Binder design review: IrrE N-terminal-like domain-containing protein

Target sequence: MRIEELVNDITAYIIERVEDLSIEALAHIYNLHIAYNHEMSCYMKLDGCDVIFIKFGTPQDMWFRFAHELGHYFMHVGVSKQMHPSYNYMQETEADKFALLFMMPERLIVEYNLFTVEAIMDYFKVSQEHATKRVELLINRSKTHKLIGLERI

Starting minibinder: SISLAEARARLKRLMARLGNYIRERGTGLGDQLDFIAMMIEKIQAGPKEDDLKELERMITALENQ

This is the structural model for those sequences.
Amino acid sequence: MRIEELVNDITAYIIERVEDLSIEALAHIYNLHIAYNHEMSCYMKLDGCDVIFIKFGTPQDMWFRFAHELGHYFMHVGVSKQMHPSYNYMQETEADKFALLFMMPERLIVEYNLFTVEAIMDYFKVSQEHATKRVELLINRSKTHKLIGLERI
Amino acid sequence: SISLAEARARLKRLMARLGNYIRERGTGLGDQLDFIAMMIEKIQAGPKEDDLKELERMITALENQ
């Protein structure tokens, strides 16, 4: 619930269209250094330098990996991974949810009537797996909240 | 062996060196940083002096290329 509101607030001001959803554009906006490698994805703050390491993969995999680490950048800065192993697991779950919400913003879904897996895949160029999970999140959100942009004119 | 606090301080100094290197180079850091992120994560989970020495060697090699 709180993650949806955070992502909706973040994307409302910087994401006008699907082309704004790119690693390059977002790295510029948030002053992030991007380092591709063959071993792992992670976010690290290195003495005032914010770095997202992205493990090489398909474009869709790398986009998800970036969005996952961007979730850590927004939600988990200042929390030590060594202090609480159960927090580490919860933080990864939160970062996965953040990634799906950020990759497929609610405002764009509602604006363009993208309420099927196929419509989401075609518009956002994401995998069927990610689009399916996004639809599940959208349905669950709508049970307890009014979606952004469904107000009457 | 070194204390946990001493090991964490050494790691922090090595991470500062890496941050400076990345800041000076900007983008396009690709294969040059292979294994560095994994070594940092390993040391954070369980600091060992041999791993700190290896991380320092990796960062030094990176800085000298």

All structures and outcomes described here are predictions from a structural model and have not been verified by measurement.

Step 1. The starting design was the first parent. Ala16Leu enlarged a residue in binder helix 1 that rested against target Asp47. The mutation was computed to be strongly unfavorable, and the variant could not be placed reliably on the target. A larger hydrophobic group may fit poorly beside this acidic loop residue.

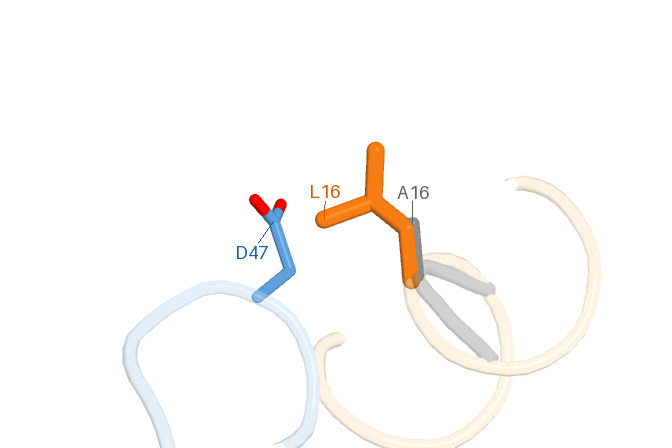
Ala16Leu beside target Asp47, with the old side chain in gray, the new one in orange and the target in blue. These views use one predicted model apiece and draw its polar contacts as dashes; the text goes by what most predictions agree on, which may be fewer bonds.

Step 2. Phe35Arg replaced an aromatic residue in helix 2 that lay against target Glu39 and hydrogen-bonded to it through its own backbone. It was expected to reduce affinity greatly. No dependable pose emerged, so offering Glu39 an opposite charge was apparently not enough in this parent.

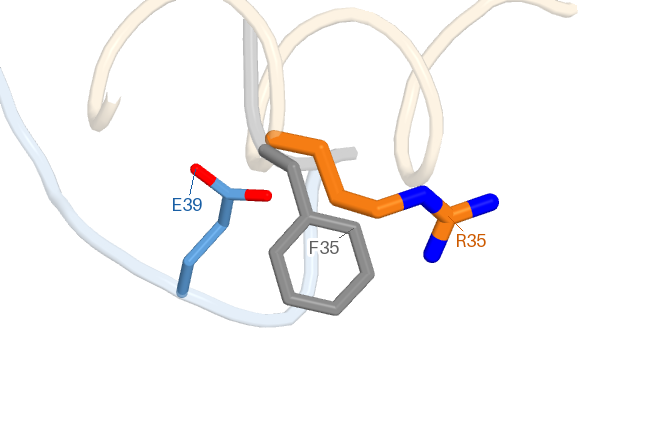
Phe35Arg beside target Glu39.

Step 3. Arg23, in binder helix 1, donated a hydrogen bond to the backbone of target Asp47. Arg23Gln was computed to be highly unfavorable and left the binding mode uncertain. Glutamine can also donate hydrogen bonds, but it is uncharged and may be too short to reach that backbone.

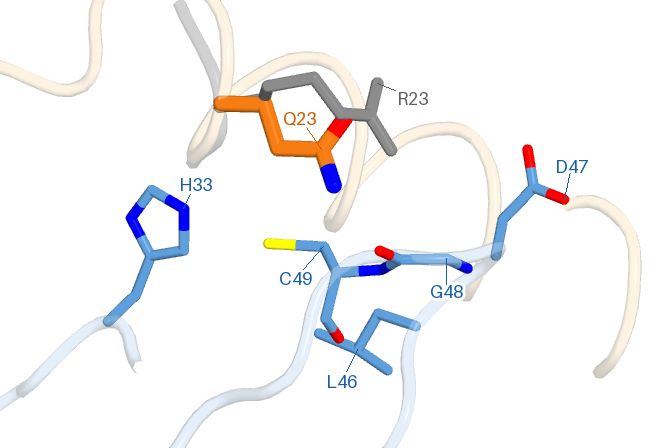
Arg23Gln with target His33 and Leu46 through Cys49.

Step 4. Met15Tyr changed a helix 1 residue in contact with target Leu46, while Gly26Gln added a side chain where the binder's loop grazed target His33. A large reduction in affinity was expected, and no clear pose remained. Either the bulky ring or the loss of a flexible glycine could have been responsible.

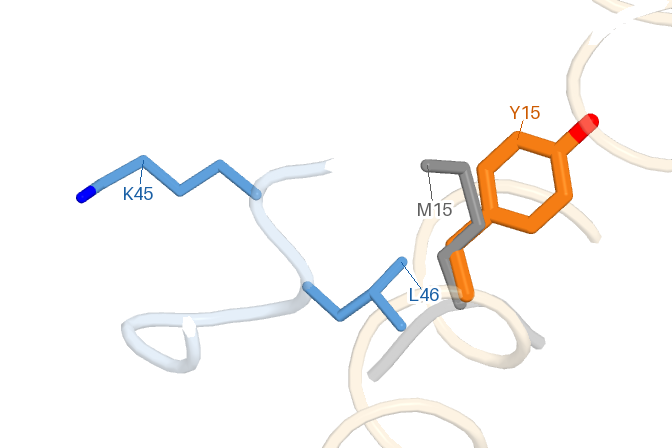
Met15Tyr near target Lys45 and Leu46.

Step 5. Arg8Leu in helix 1 and Gly26Ile in the loop put hydrophobic groups at positions that only brushed target Gln82 and His33, respectively. The pair was computed to be very unfavorable, with no trustworthy placement. Such slight original contacts do not explain the result, though the loop may need the backbone freedom of glycine.

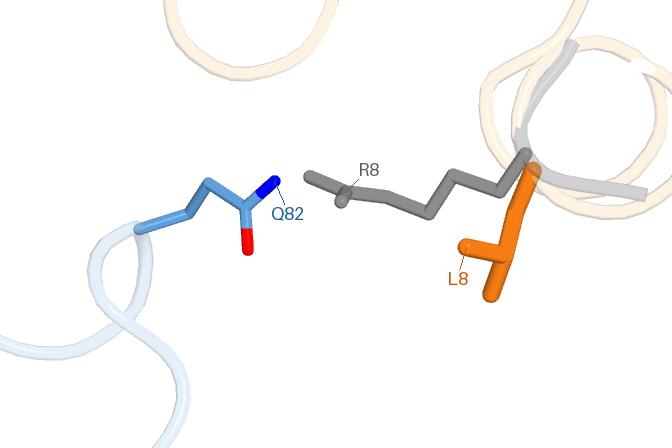
Arg8Leu near target Gln82.

Step 6. Glu41Asp shortened a helix 2 residue that lay on target Met40 and Met44 and formed a salt bridge with target Lys81. This was expected to reduce affinity, and the new contacts could not be assigned. Aspartate probably kept a negative charge beside the methionines while offering less packing surface and less reach toward the lysine.

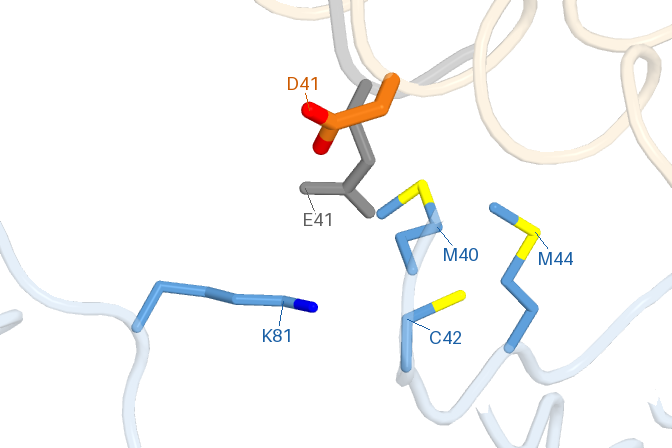
Glu41Asp among target Met40, Cys42, Met44 and Lys81.

Step 7. Met15Tyr, at the contact with target Leu46, was paired with Asp31Lys, a charge reversal in helix 2 at the fringe of target Tyr36, His38 and Phe56. Together they were computed to be strongly unfavorable, and the complex was poorly defined. Tyr15 was shared with step 4, which makes it a suspect, but it was never tested alone.

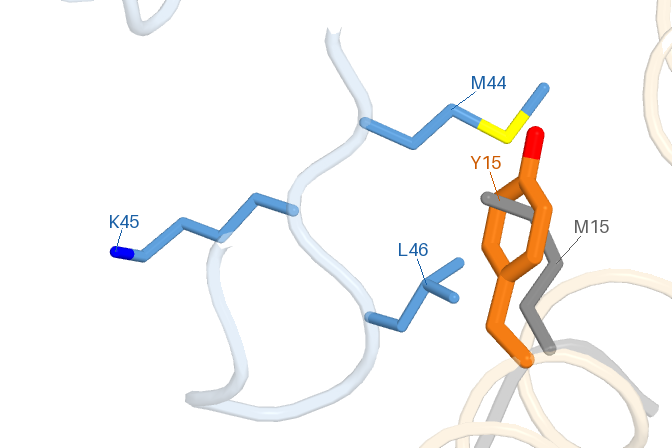
Met15Tyr with target Met44, Lys45 and Leu46.

Step 8. Met15Leu put a branched side chain opposite target Leu46, and Phe35Ala removed the ring that met target Glu39. Affinity was expected to fall sharply. Packing may have suffered on either helix, but without a reliable pose the two effects could not be separated.

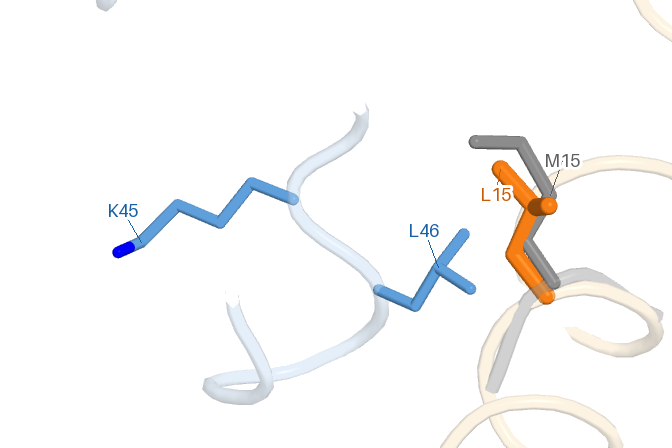
Met15Leu near target Lys45 and Leu46.

Step 9. Ala45His introduced a ring at a helix 2 position that made only glancing contact with target Gln82. It was computed to be unfavorable. The binder's placement became uncertain, and the contacts offer no clear explanation.

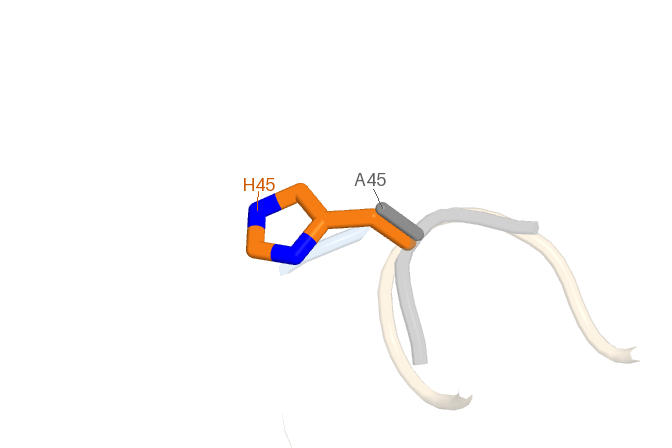
Ala45His, with no target residue close enough to be drawn.

Step 10. Met38Ala truncated a helix 2 side chain that leaned on target Glu39. The mutation was expected to reduce affinity substantially and gave no settled pose. Alanine was presumably too small to cover this part of the target's loop.

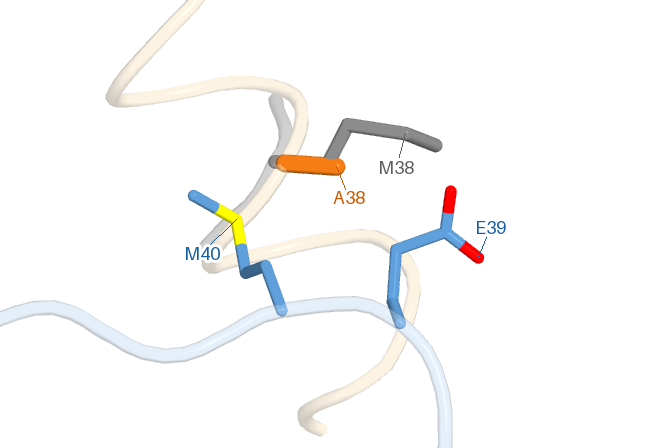
Met38Ala beside target Glu39 and Met40.

Step 11. Met15Val changed only the helix 1 methionine that met target Leu46. It was computed to be highly unfavorable, with no dependable contacts to inspect. Valine is shorter, branches next to the backbone and suits helices less well, so it may have cost both reach and helix stability.

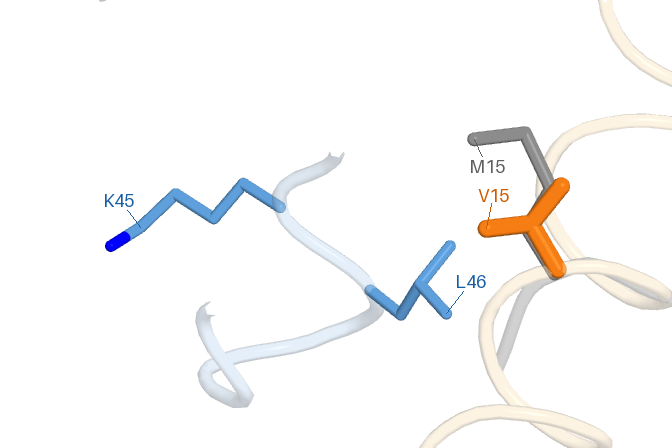
Met15Val near target Lys45 and Leu46.

Step 12. Arg23Leu put a hydrophobic residue in place of the arginine bonded to the backbone of target Asp47. The expected reduction in affinity was large, and the pose was again unresolved. Leucine's side chain cannot make that hydrogen bond. Taken with step 3, this suggests a need for a long, positively charged donor.

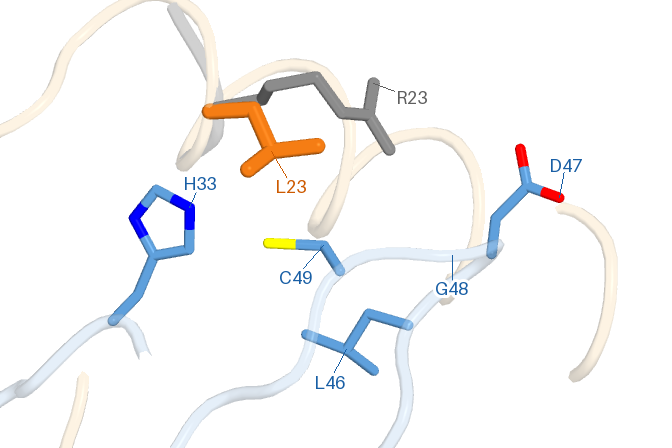
Arg23Leu with target His33 and Leu46 through Cys49.

Step 13. Gly19Tyr added a large ring where helix 1 skimmed target Leu46 and Cys49. It was computed to be very unfavorable. No reliable arrangement was found, plausibly because the helix passes too close to the target here to accommodate tyrosine.

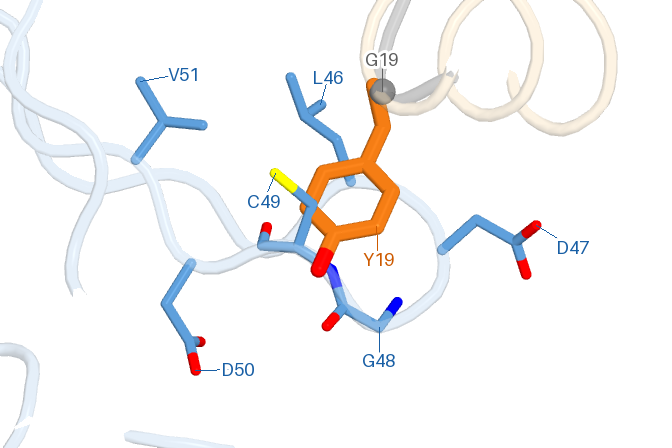
Gly19Tyr with target Leu46 through Val51.

Step 14. Ala16Leu, opposite target Asp47, was combined with Ala37Leu, where helix 2 sat on target Met40 and Phe53. The pair was expected to reduce affinity, though less severely than Ala16Leu alone. Leu37 may have compensated in part on this hydrophobic patch, but the pose was too uncertain to confirm it. The starting design remained the parent.

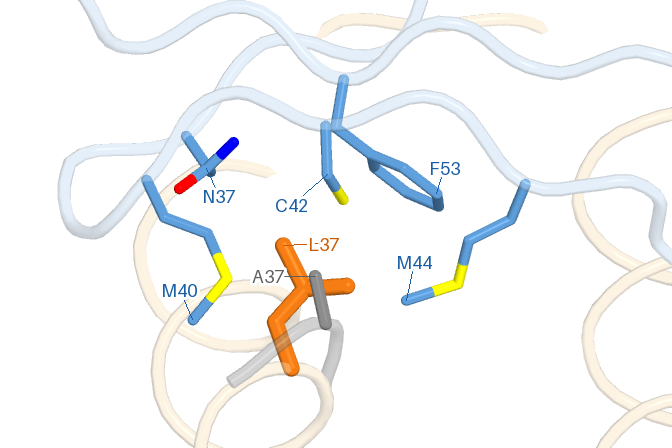
Ala37Leu among target Asn37, Met40, Cys42, Met44 and Phe53.

Step 15. Phe35Arg, at the contact with target Glu39, was combined with Glu41Lys, which reversed the charge of the residue touching target Met40, Met44 and Lys81. The combination was computed to be strongly favorable and became the parent. Lys41 kept only the contact with Met44, and Arg35 had no consistent partner. Binder Thr27 gained a hydrogen bond to the backbone of target Ile34 and packed against target Ala35. Binder Ala37 reached target Met44, while binder Asp34 lost its hydrogen bonds to target His38. Since Phe35Arg alone had been harmful, removing the acid at position 41 may have helped the binder settle differently. Glu41Lys was not tested alone, however, so the gain belongs to the pair.

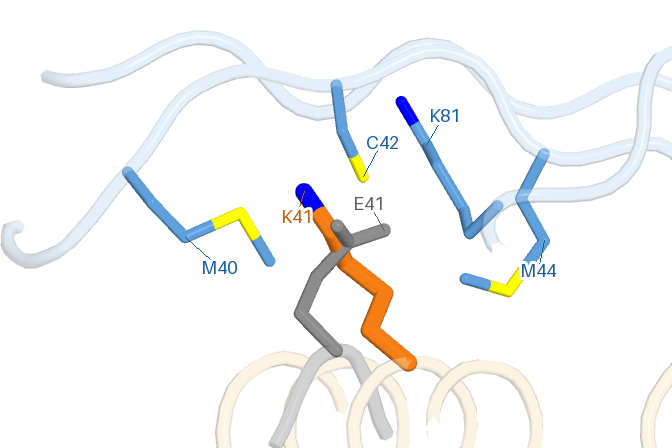
Glu41Lys among target Met40, Cys42, Met44 and Lys81.

Step 16. Lys41Met exchanged the lysine resting on target Met44 for an uncharged side chain of similar length. It was expected to enhance affinity and was carried forward. Met41 packed against target Met40 and Cys42. This sulfur-rich, largely nonpolar patch seems to prefer a flexible hydrophobic group to the charged aspartate, glutamate or lysine.

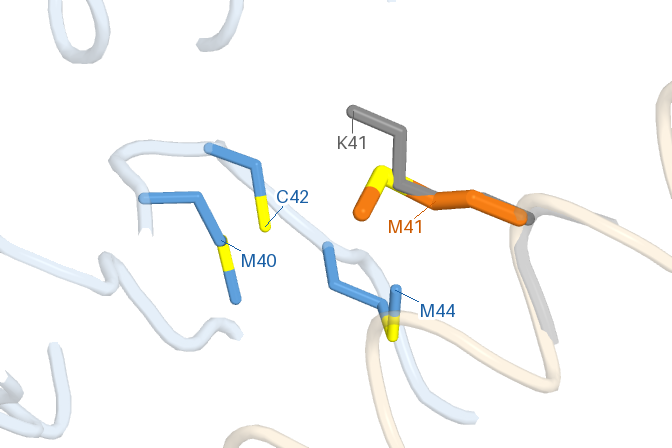
Lys41Met among target Met40, Cys42 and Met44.

Step 17. Asp34Ala removed a helix 2 carboxylate that touched target Asn37 and Glu39, close to the latter's negative charge. The mutation was computed to be favorable and gave the next parent. Ala34 kept both contacts and added target Phe53. Binder Asp31 now met target Asn37 and hydrogen-bonded to the backbone and side chain of target His38, while binder Met38 lost contact with Glu39. Relief of charge repulsion probably let the helix sit more comfortably.

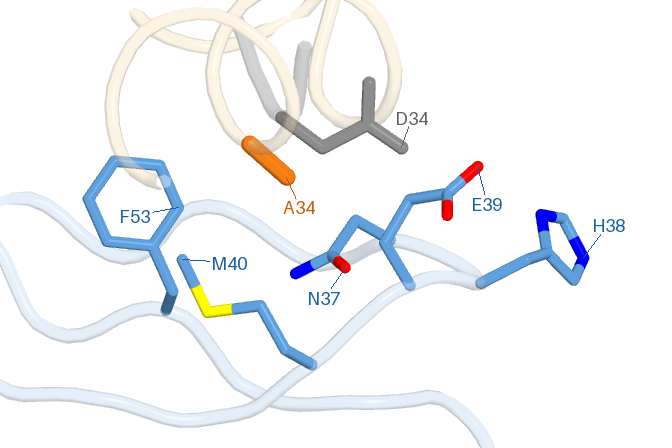
Asp34Ala with target Asn37 through Met40 and Phe53.

Step 18. Leu29Ala in the loop and Ile59Val in helix 3 trimmed two residues that had no persistent target contact in this parent. Affinity was expected to stay about the same, and the parent was retained. Binder Arg23 gained a salt bridge with target Asp47 and binder Met41 touched target Met44, without net benefit. The trimmed side chains probably contributed little to the interface.

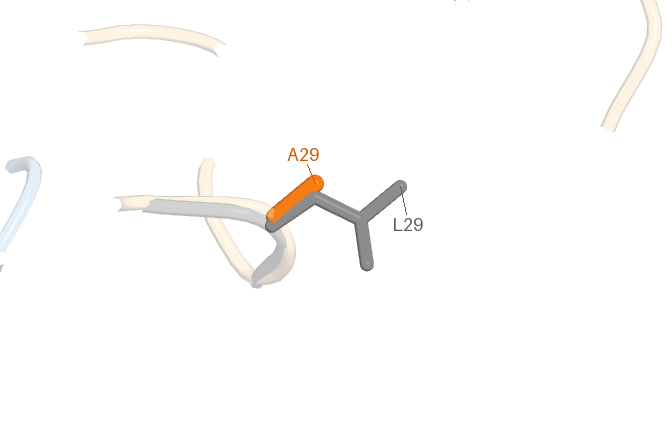
Leu29Ala, with no target residue close enough to be drawn.

Step 19. Met15Lys placed a charged residue at the helix 1 contact with target Leu46. It was computed to be roughly neutral and was not adopted. Lys15 still lay against Leu46, presumably because its long, unbranched carbon chain could stand in for methionine. Valine, leucine and tyrosine lack that shape, although they were tried in a different parent, and the last two only alongside other mutations.

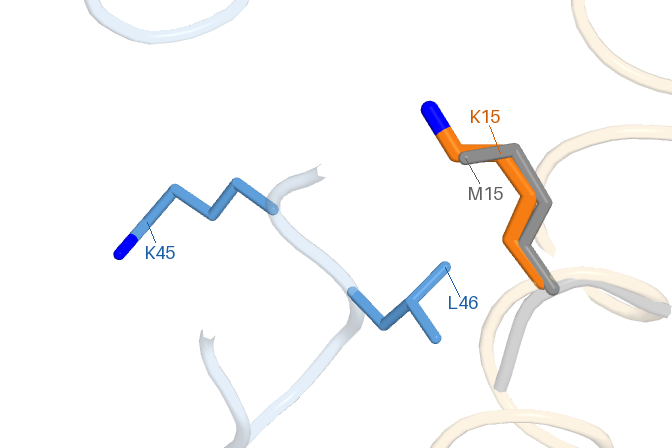
Met15Lys near target Lys45 and Leu46.

The best design came from step 17 and differed from the start by Asp34Ala, Phe35Arg and Glu41Met. It was computed to be far more favorable than the starting binder, and its interface was modelled with confidence.

Final sequence: SISLAEARARLKRLMARLGNYIRERGTGLGDQLARIAMMIMKIQAGPKEDDLKELERMITALENQ

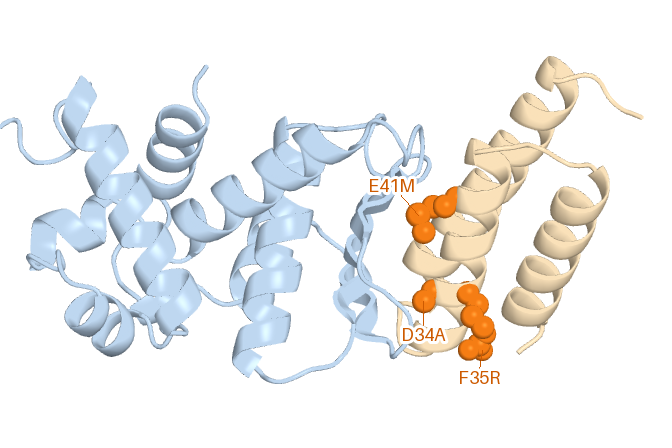
The final complex, with the target in pale blue, the binder in pale orange and the side chains that differ from the start as orange spheres.

The predictions favor a binder that covers the target's exposed strands with nonpolar side chains. In the final model, binder Leu33, Ala34 and Ala37 lay on target Phe53, and binder Ala37 and Ile40 on target Met44. Binder Met38 met target Met40, and binder Met41 met target Cys42. Along this helix, the favored choices are a small neutral residue at position 34 and long hydrophobic ones at 38 and 41. On helix 1, Met15 and Leu18 covered target Leu46, while Ile22 sat against target His33, Cys49 and Val51. Position 15 appears to suit a long, unbranched side chain, and positions 16 and 19 small residues.

Around this core, the predictions favor polar contacts, often to the target's backbone: binder Arg23 to target Asp47, binder Thr27 to target Ile34, and binder Asp31 to target His38. Binder Arg35 formed a salt bridge with target Glu39 in the final model, but it was unfavorable when introduced alone, so its value appears to depend on its neighbors. The predictions argue against acids at binder positions 34 and 41, bulk at 16 and 19, valine at 15, truncating Met38 and replacing Arg23.